# A nanobody against a Bacillales nucleotidyltransferase

The starting design was a 121-residue nanobody, modelled against a nucleotidyltransferase from Bacillales. Structures and effects on binding were all computed, not measured.

Target sequence: MPLQMNDNERTAVRDLLQRIKAEFGVKRLLIFGSRARGEADQYSDIDLLVLTEKTRTIQDRYRLSDISADVSIAYGVALNCLYYNEDDWKSGESVNPRLKANIEREGIELEFQC

Starting binder: QWQLVESGGGLVQAGGSLRLSCTASGFPFSNSPRGWYRQTAGNEREWVAWITSGGLTFYADSVKGRFTISRDNAKNTVYLQMNSLKPEDTAVYYCAALEIDINELREKYYWGQGTPVTVSS

Predicted complex (target, then binder):
């Protein structure tokens, strides 16, 4: 199994999700990057793609970055969140094509229930 | 209701080849990561191969260079092409789908019924 997260890191991701799910209408959450490729060590970033119902705004990006930073500090982990509206992600609207292709190739969906 | 159905197992001589198939039906996450595991009598299931929804592949060291996992998302099917088979590859092969539930902080595996593979010397 290539996915690499310990219990503290999983709890940090759950806490992040709990803080953002209702506010942004989170539909999907994926881990990508070295953690998904099995190339991570304990100091590697945890790269997350957050797909939401809410249309992405500059204010929302700053808000999400602030929450991610607070969780990262609280758990001693490095969360790196990319945030997109789900429909924009699917269509490719305002999405770097290389980034989308890489995440769609390597990304691992993290399931959650309300 | 969900179902993973393996097929393609059987008896083959050492050095031979088999292609296993696993079709998913009723799955709400039909493009989820998929893999193959195998089990011999009296042992735990051993991971064999893994493929992400986007086609990135991983293999156990014991099968690298001999086995190839692939998927056809339109048919909701994953395949395991097994070449250069050895008697030690004899096992029941199980298809798996993975759901990583971050709320419950655990990985949920969904299993098929298994397809037996026997490699004779």
């Amino acid at each position: 199994m290539p996915l690499q997260m310990n219990d503290n890191e999983r709890t940090a991701v759950r806490d992040l999700l709990q803080r953002i799910k209702a506010e942004f209408g989170v539909k999907r959450l994926l881990i990508f990057g070295s953690r998904a490729r099995g190339e991570a060590d304990q100091y590697s970033d945890i790269d997350l793609l957050v797909l939401t119902e809410k249309t992405r705004t500059i204010q929302d990006r700053y808000r999400l970055s602030d929450i991610s930073a607070d969780v990262s500090i609280a758990y001693g982990v490095a969360l790196n969140c990319l945030y997109y509206n789900e429909d924009d992600w699917k269509s490719g609207e305002s999405v770097n094509p290389r980034l989308k292709a890489n995440i769609e190739r390597e990304g691992i969906e993290l399931e959650f229930q309300c | 209701q969900w179902q993973l159905v393996e097929s393609g197992g059987g008896l083959v001589q050492a050095g031979g080849s088999l292609r296993l198939s696993c079709t998913a039906s009723g799955f709400p996450f039909s493009n989820s990561p998929r893999g193959w595991y195998r089990q011999t009598a009296g042992n735990e299931r051993e991971w064999v191969a893994w493929i992400t929804s986007g086609g990135l592949t991983f293999y156990a060291d014991s099968v690298k260079g001999r086995f190839t996992i692939s998927r056809d998302n339109a048919k909701n099917t994953v395949y395991l092409q097994m070449n250069s088979l050895k008697p030690e590859d004899t096992a029941v092969y199980y298809c798996a789908a993975l759901e990583i539930d971050i709320n419950e902080l655990r990985e949920k595996y969904y299993w098929g019924q298994g397809t037996p593979v026997t490699v004779s010397s």

Residues are numbered sequentially along each chain, without an antibody numbering scheme.

The binder sat on the target mainly through two loops, CDR2 and CDR3. In CDR2, Trp50 and Phe58 lay against target Pro2, while Thr52 and Leu56 met target Arg105 and Glu106. In CDR3, Ile100 and Ile102 formed main-chain hydrogen bonds with target Glu111, which also lay beside binder Glu99. Further along, binder Ile102, Asn103, Leu105 and Glu107 faced the target helix carrying Arg10 and Arg14.

Each step was made on the best design so far, called the reference, and was compared with it.

## CDR2 and the target's glutamates

The first step, Leu56Arg, replaced a binder leucine that rested on target Glu106. Next to the reference, the variant was predicted to bind far worse. It could not be placed reliably on the target, so contacts offered no explanation. A neighbouring glutamate was apparently not enough to make arginine suitable here.

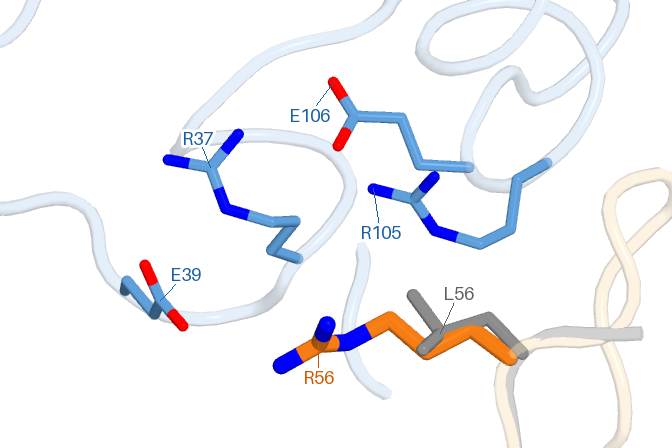
Binder Leu56Arg laid onto the reference pose, with the old side chain gray, the new one orange, and target Arg37, Glu39, Arg105 and Glu106 blue. Dashes in these pictures mark polar contacts in a single prediction; the discussion ignores those that don't recur across predictions.

Glu99Asn and Leu105Asp came together, altering the binder's contacts with target Glu111 and with target Arg10 and Arg14, respectively. Predicted binding went sharply down, and no dependable pose emerged. Aspartate might seem a natural partner for arginines, but it gives up leucine's nonpolar surface and is costly to strip of water. The loss could not be assigned to either substitution alone.

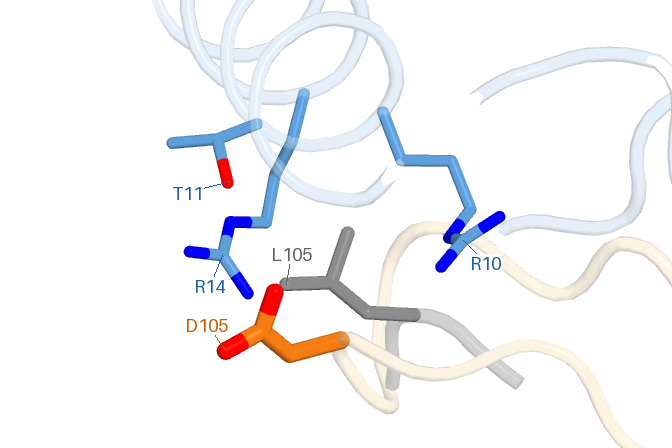
Binder Leu105Asp beside target Arg10, Thr11 and Arg14.

Glu99Arg reversed the charge of the binder glutamate lying against target Glu111. After this substitution, the binder was expected to bind tighter, and it became the reference. Arg99 kept the packing and added a salt bridge to that glutamate. The gain probably came from removing a repulsion between like charges, perhaps helped by the new attraction.

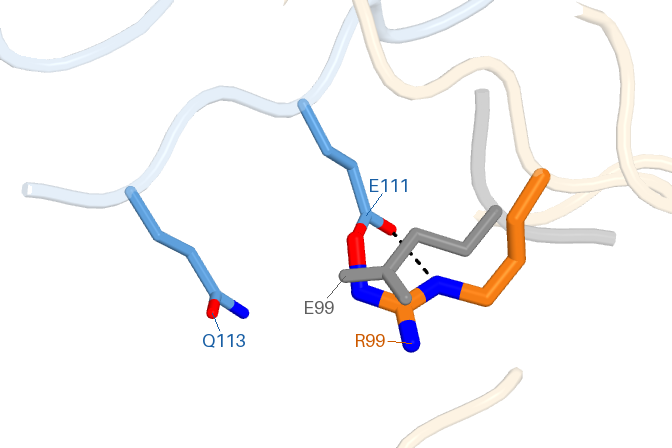
Binder Glu99Arg with target Glu111 and Gln113.

## CDR3 along the target's Arg10 helix

Asn31Arg was paired with Leu105Val. Binder Asn31 had only grazed target Arg28 and Glu109, whereas Leu105 lay on target Arg10 and Arg14. The pair rendered the binder far less potent in predicted binding. With no reliable placement, the contacts could not show which substitution mattered.

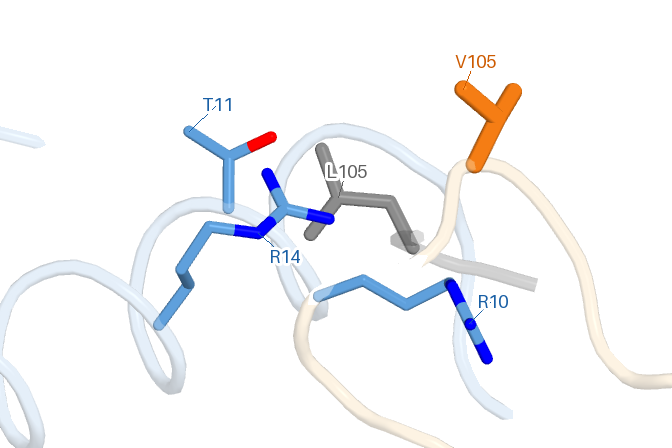
Binder Leu105Val facing target Arg10, Thr11 and Arg14.

Leu105Val was then made alone, shortening the side chain that lay on the two target arginines. Compared with the reference, this variant was predicted to bind far worse, and its pose was uncertain. Valine was thus sufficient to account for the preceding loss. It branches closer to the backbone than leucine and probably could not cover the arginines' hydrocarbon stems as well.

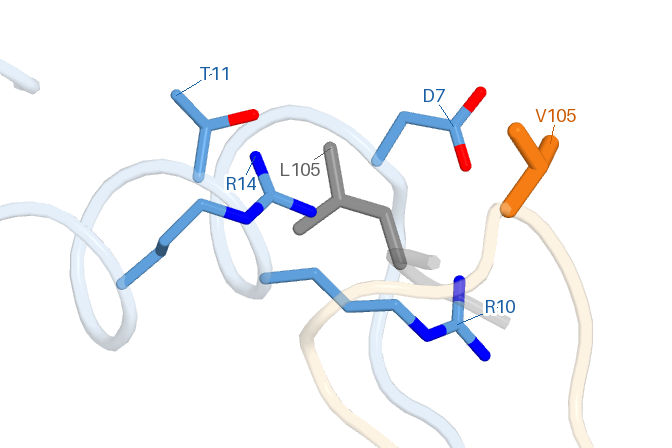
Binder Leu105Val with target Asp7, Arg10, Thr11 and Arg14.

Thr52Ser and Leu105Trp trimmed the binder threonine that hydrogen-bonded to the backbone of target Arg105 and enlarged the leucine on the target helix. Computed binding fell steeply, leaving no trustworthy pose. Tryptophan may have been too bulky for the site, although the serine could also have contributed.

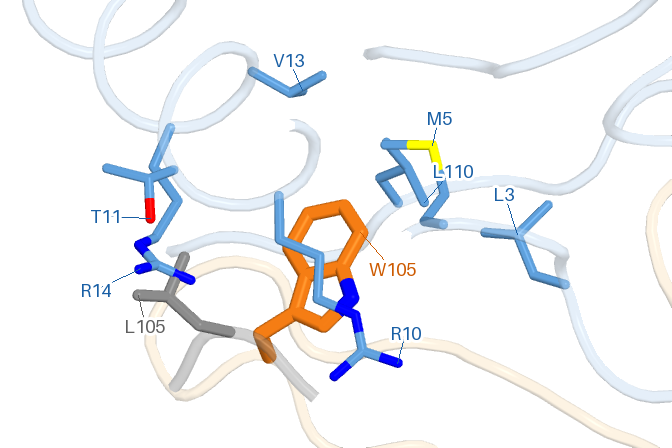
Binder Leu105Trp among target residues including Leu3, Arg10, Val13, Arg14 and Leu110.

Asn103Asp put a negative charge on a binder residue that touched target Phe112 and hydrogen-bonded through its backbone to target Arg14. Afterwards the binder was predicted to hold more tightly, and Asp103 joined Arg99 in the reference. Both contacts remained, and a hydrogen bond to the backbone of target Gln113, seen in the starting design, returned. Aspartate has nearly the shape of asparagine, and its charge plausibly suited the nearby arginine, though no salt bridge appeared.

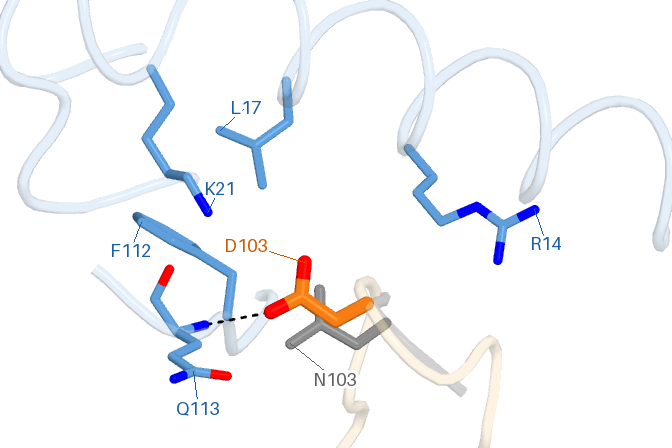
Binder Asn103Asp with target Arg14, Leu17, Lys21, Phe112 and Gln113.

Leu105Val was applied to this new reference, again at the contact with target Arg10 and Arg14. It left the binder much weaker in the prediction, without a settled pose. The gain at binder position 103 evidently did not make the leucine dispensable.

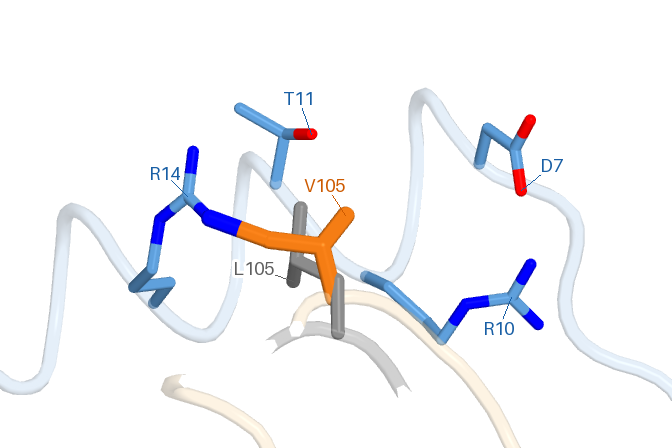
Binder Leu105Val near target Asp7, Arg10, Thr11 and Arg14.

Glu107Arg reversed the binder charge that formed a salt bridge with target Arg10. Next to the reference, the variant was predicted to bind worse. Arg107 instead lay against target Leu3 and hydrogen-bonded to its backbone, while binder Phe58 regained contact with target Pro2. These additions apparently did not repay the lost salt bridge.

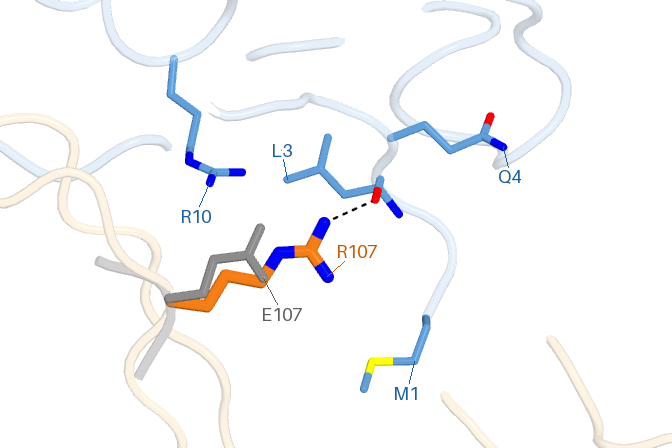
Binder Glu107Arg with target Met1, Leu3, Gln4 and Arg10.

## The CDR1 and CDR2 edge

Asn31Arg and Leu56Gly changed a binder asparagine that skimmed target Glu109 and a leucine that now rested on target Arg105 and Glu106. Predicted binding went down. Arg31 formed a salt bridge with target Glu109 but also pressed against the like-charged target Arg28. Binder Gly56 made a main-chain hydrogen bond with target Arg105, and binder Thr52 reached target Glu106. Charge repulsion, the loss of leucine's packing, or both may have outweighed these gains.

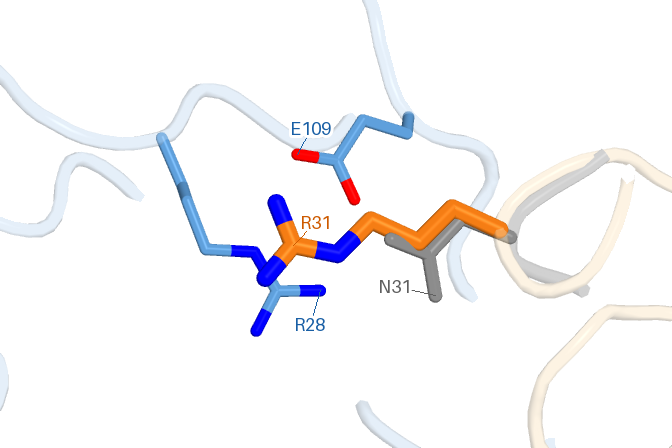
Binder Asn31Arg beside target Arg28 and Glu109.

Gly54Pro and Gly55Arg replaced two binder glycines, both lightly touching target Arg105 and the first also target Glu104. After these substitutions, the binder was expected to bind far more loosely, and its placement was unreliable. Glycine permits backbone angles that other residues, especially proline, resist, so the CDR2 turn may have been distorted. The two effects were not separated.

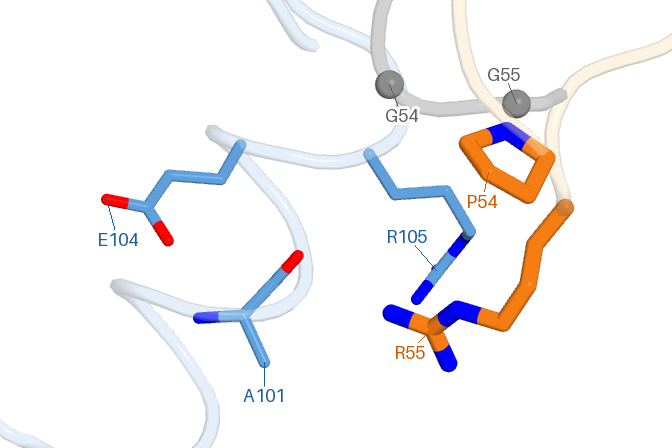
Binder Gly54Pro and Gly55Arg laid onto the reference pose, near target Ala101, Glu104 and Arg105.

Phe58Lys accompanied Leu105Val, replacing the binder ring on target Arg37 and the leucine on target Arg10 and Arg14. Together they rendered the binder far less potent in modelled binding. Lys58 formed a salt bridge with target Glu39, and binder Trp50 reached target Met1. Val105, however, exchanged its predecessor's packing for a backbone hydrogen bond to target Arg10. Binder Asp103 also lost its bond to target Arg14, and binder Asp101 approached the like-charged target Glu111. This suggested a poorly seated CDR3, consistent with the effect of valine alone; the lysine's share remained unknown.

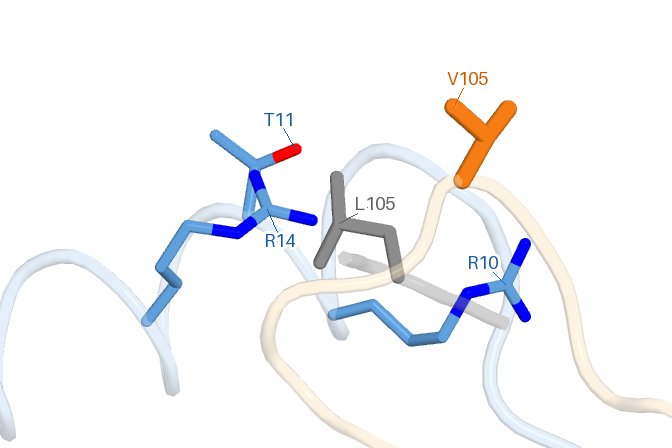
Binder Leu105Val alongside target Arg10, Thr11 and Arg14.

## Around the target's N- and C-terminal segments

Ile102Val removed a methyl group from a binder residue lodged against target Arg10, Val13 and Arg14. The variant was predicted to bind about as well as the reference and was not carried forward. Val102 kept the main-chain bond with target Glu111 and traded target Arg10 for target Leu17 and Leu110. This largely nonpolar site seemed to accept either branched side chain.

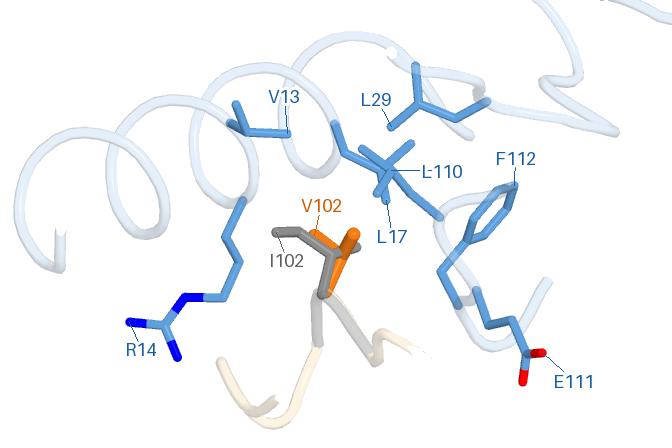
Binder Ile102Val among target residues including Val13, Arg14, Leu17, Leu110 and Glu111.

Arg99Ser and Leu105Val shortened both the binder's salt-bridge partner for target Glu111 and its leucine on the target helix. Predicted binding dropped far below the reference, with no dependable pose. Since the valine alone had produced a large loss, the step revealed little about serine.

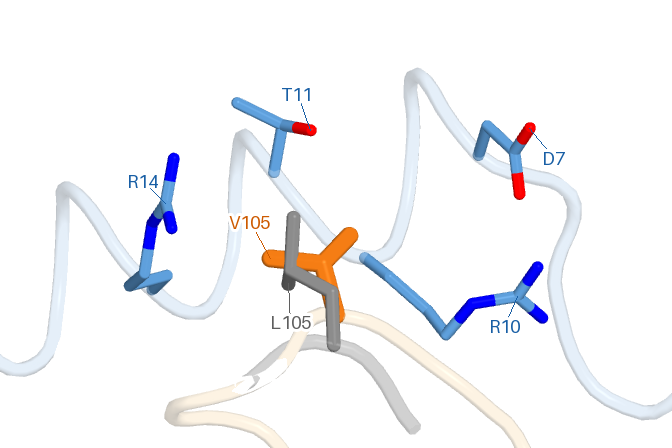
Binder Leu105Val next to target Asp7, Arg10, Thr11 and Arg14.

Pro33Leu came with Glu107Arg. Binder Pro33 had scarcely reached target Ile108, while Glu107 held the salt bridge with target Arg10. After the pair, the binder was expected to bind tighter, and both substitutions entered the reference. Leu33 settled against target Pro2 and Ile108, whereas Arg107 only brushed target Pro2 and Leu3. Binder Trp50 and Phe58 gained contacts with target Met1 and Pro2, respectively. Glu107Arg alone had fared worse on the same reference, so the benefit probably came from leucine's added nonpolar packing, although Pro33Leu was never tried by itself.

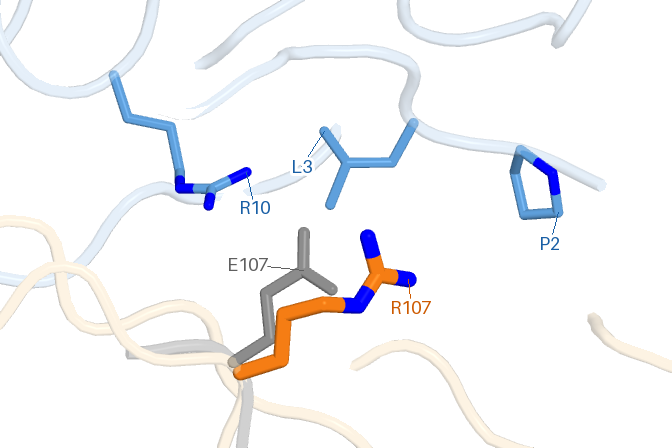
Binder Glu107Arg with target Pro2, Leu3 and Arg10.

Arg99Leu put a neutral side chain in place of the binder arginine paired with target Glu111. It rendered the binder neither clearly more nor less potent in predicted binding, and the reference kept arginine. Leu99 preserved the packing without the salt bridge. The earlier gain at this position therefore seemed to owe more to removing glutamate than to forming an ion pair.

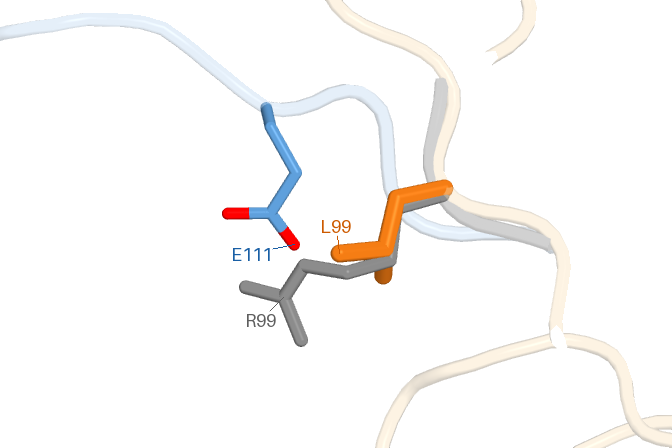
Binder Arg99Leu beside target Glu111.

Ile102Val was repeated on the current reference, where the isoleucine still touched target Arg10, Val13 and Arg14. The two designs were predicted to bind about equally well, and isoleucine stayed. Valine again reached target Leu17 and Leu110 and kept the main-chain bond, supporting the idea that this site tolerated a small change in volume.

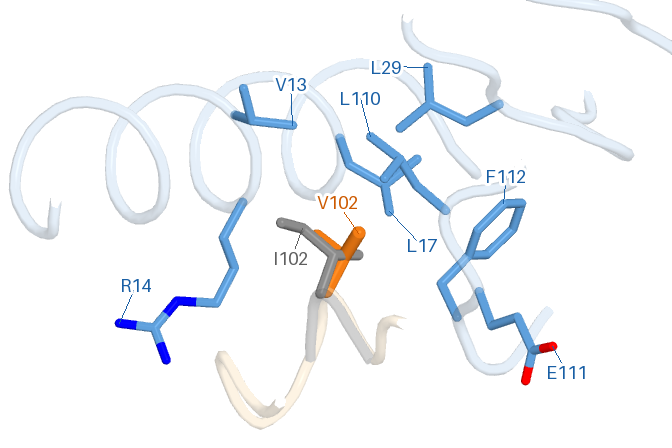
Binder Ile102Val with target residues including Val13, Leu17, Leu29, Leu110 and Phe112.

Ile100Ser placed a small polar residue where the binder lay on target Leu3 and Leu110 and paired its backbone with target Glu111. After this substitution, the binder was expected to bind far more loosely. The pose shifted, Ser100 found no consistent partner, and binder Leu56 lost touch with target Arg105. The isoleucine had probably served as an anchor, its packing holding the backbone in place for hydrogen bonding.

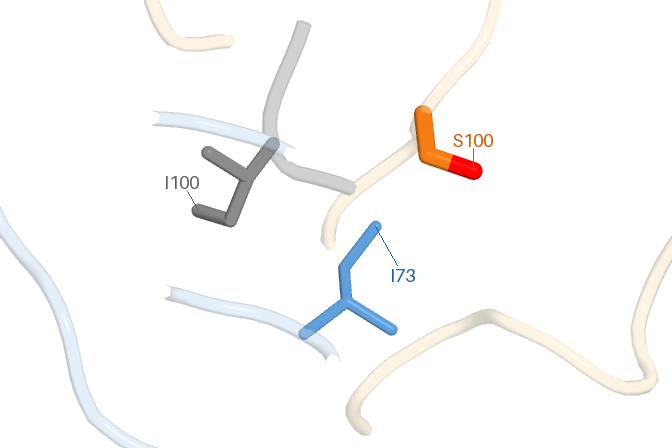
Binder Ile100Ser, with the reference laid onto the variant's pose and target Ile73 drawn.

Phe58Leu exchanged the binder ring on target Pro2 and Arg37 for a smaller aliphatic group. Next to the reference, the variant was predicted to bind worse. Leu58 kept both partners and binder Leu56 reached target Arg37, but binder Trp50 lost target Met1. A flat ring may have offered proline and arginine a better surface while also supporting the tryptophan.

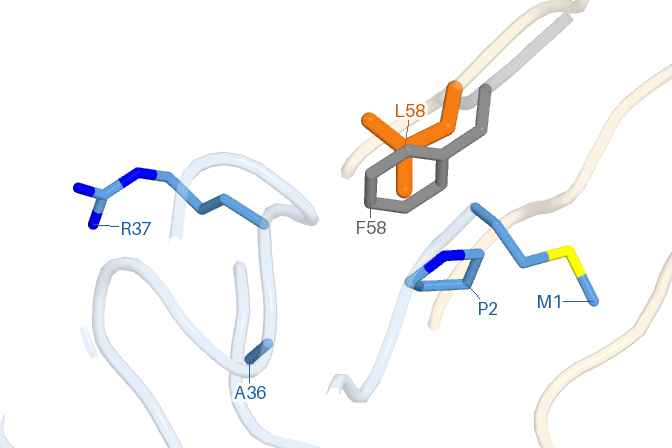
Binder Phe58Leu with target Met1, Pro2, Ala36 and Arg37.

## The whole interface

The best design carried Pro33Leu, Glu99Arg, Asn103Asp and Glu107Arg. It was predicted to bind far better than the starting design, with a confidently modelled interface.

Final binder: QWQLVESGGGLVQAGGSLRLSCTASGFPFSNSLRGWYRQTAGNEREWVAWITSGGLTFYADSVKGRFTISRDNAKNTVYLQMNSLKPEDTAVYYCAALRIDIDELRRKYYWGQGTPVTVSS

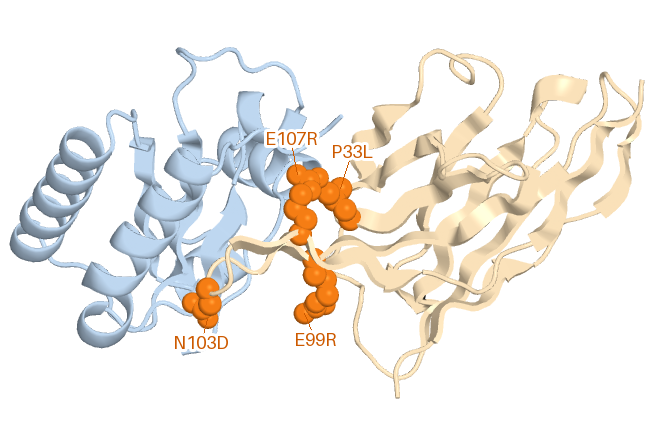
The whole final complex, with the target pale blue, the binder pale orange and the side chains that differ from the start as orange spheres.

The predictions favored a CDR3 held by nonpolar side chains and by backbone pairing with target Glu111. On the binder, this meant isoleucine at 100, isoleucine or valine at 102, and leucine at 105, lying across target Arg10 and Arg14. Arginine or leucine suited binder position 99, and aspartate suited 103. Around the target's N terminus, the favored surface combined binder Leu33, Trp50 and an aromatic ring at 58, with framework Trp47 touching target Met1. Binder Thr52, Gly54, Gly55 and Leu56 were best retained, though only Leu56 was changed alone.

The predictions argued against glutamate at binder position 99, serine at 100, valine at 105 and arginine at 56. Arginine at binder position 107 was unfavorable alone and advanced only alongside Leu33. Although this target surface was rich in charges, the predictions generally favored preserving nonpolar packing and relieving repulsion over trading that packing for a possible salt bridge.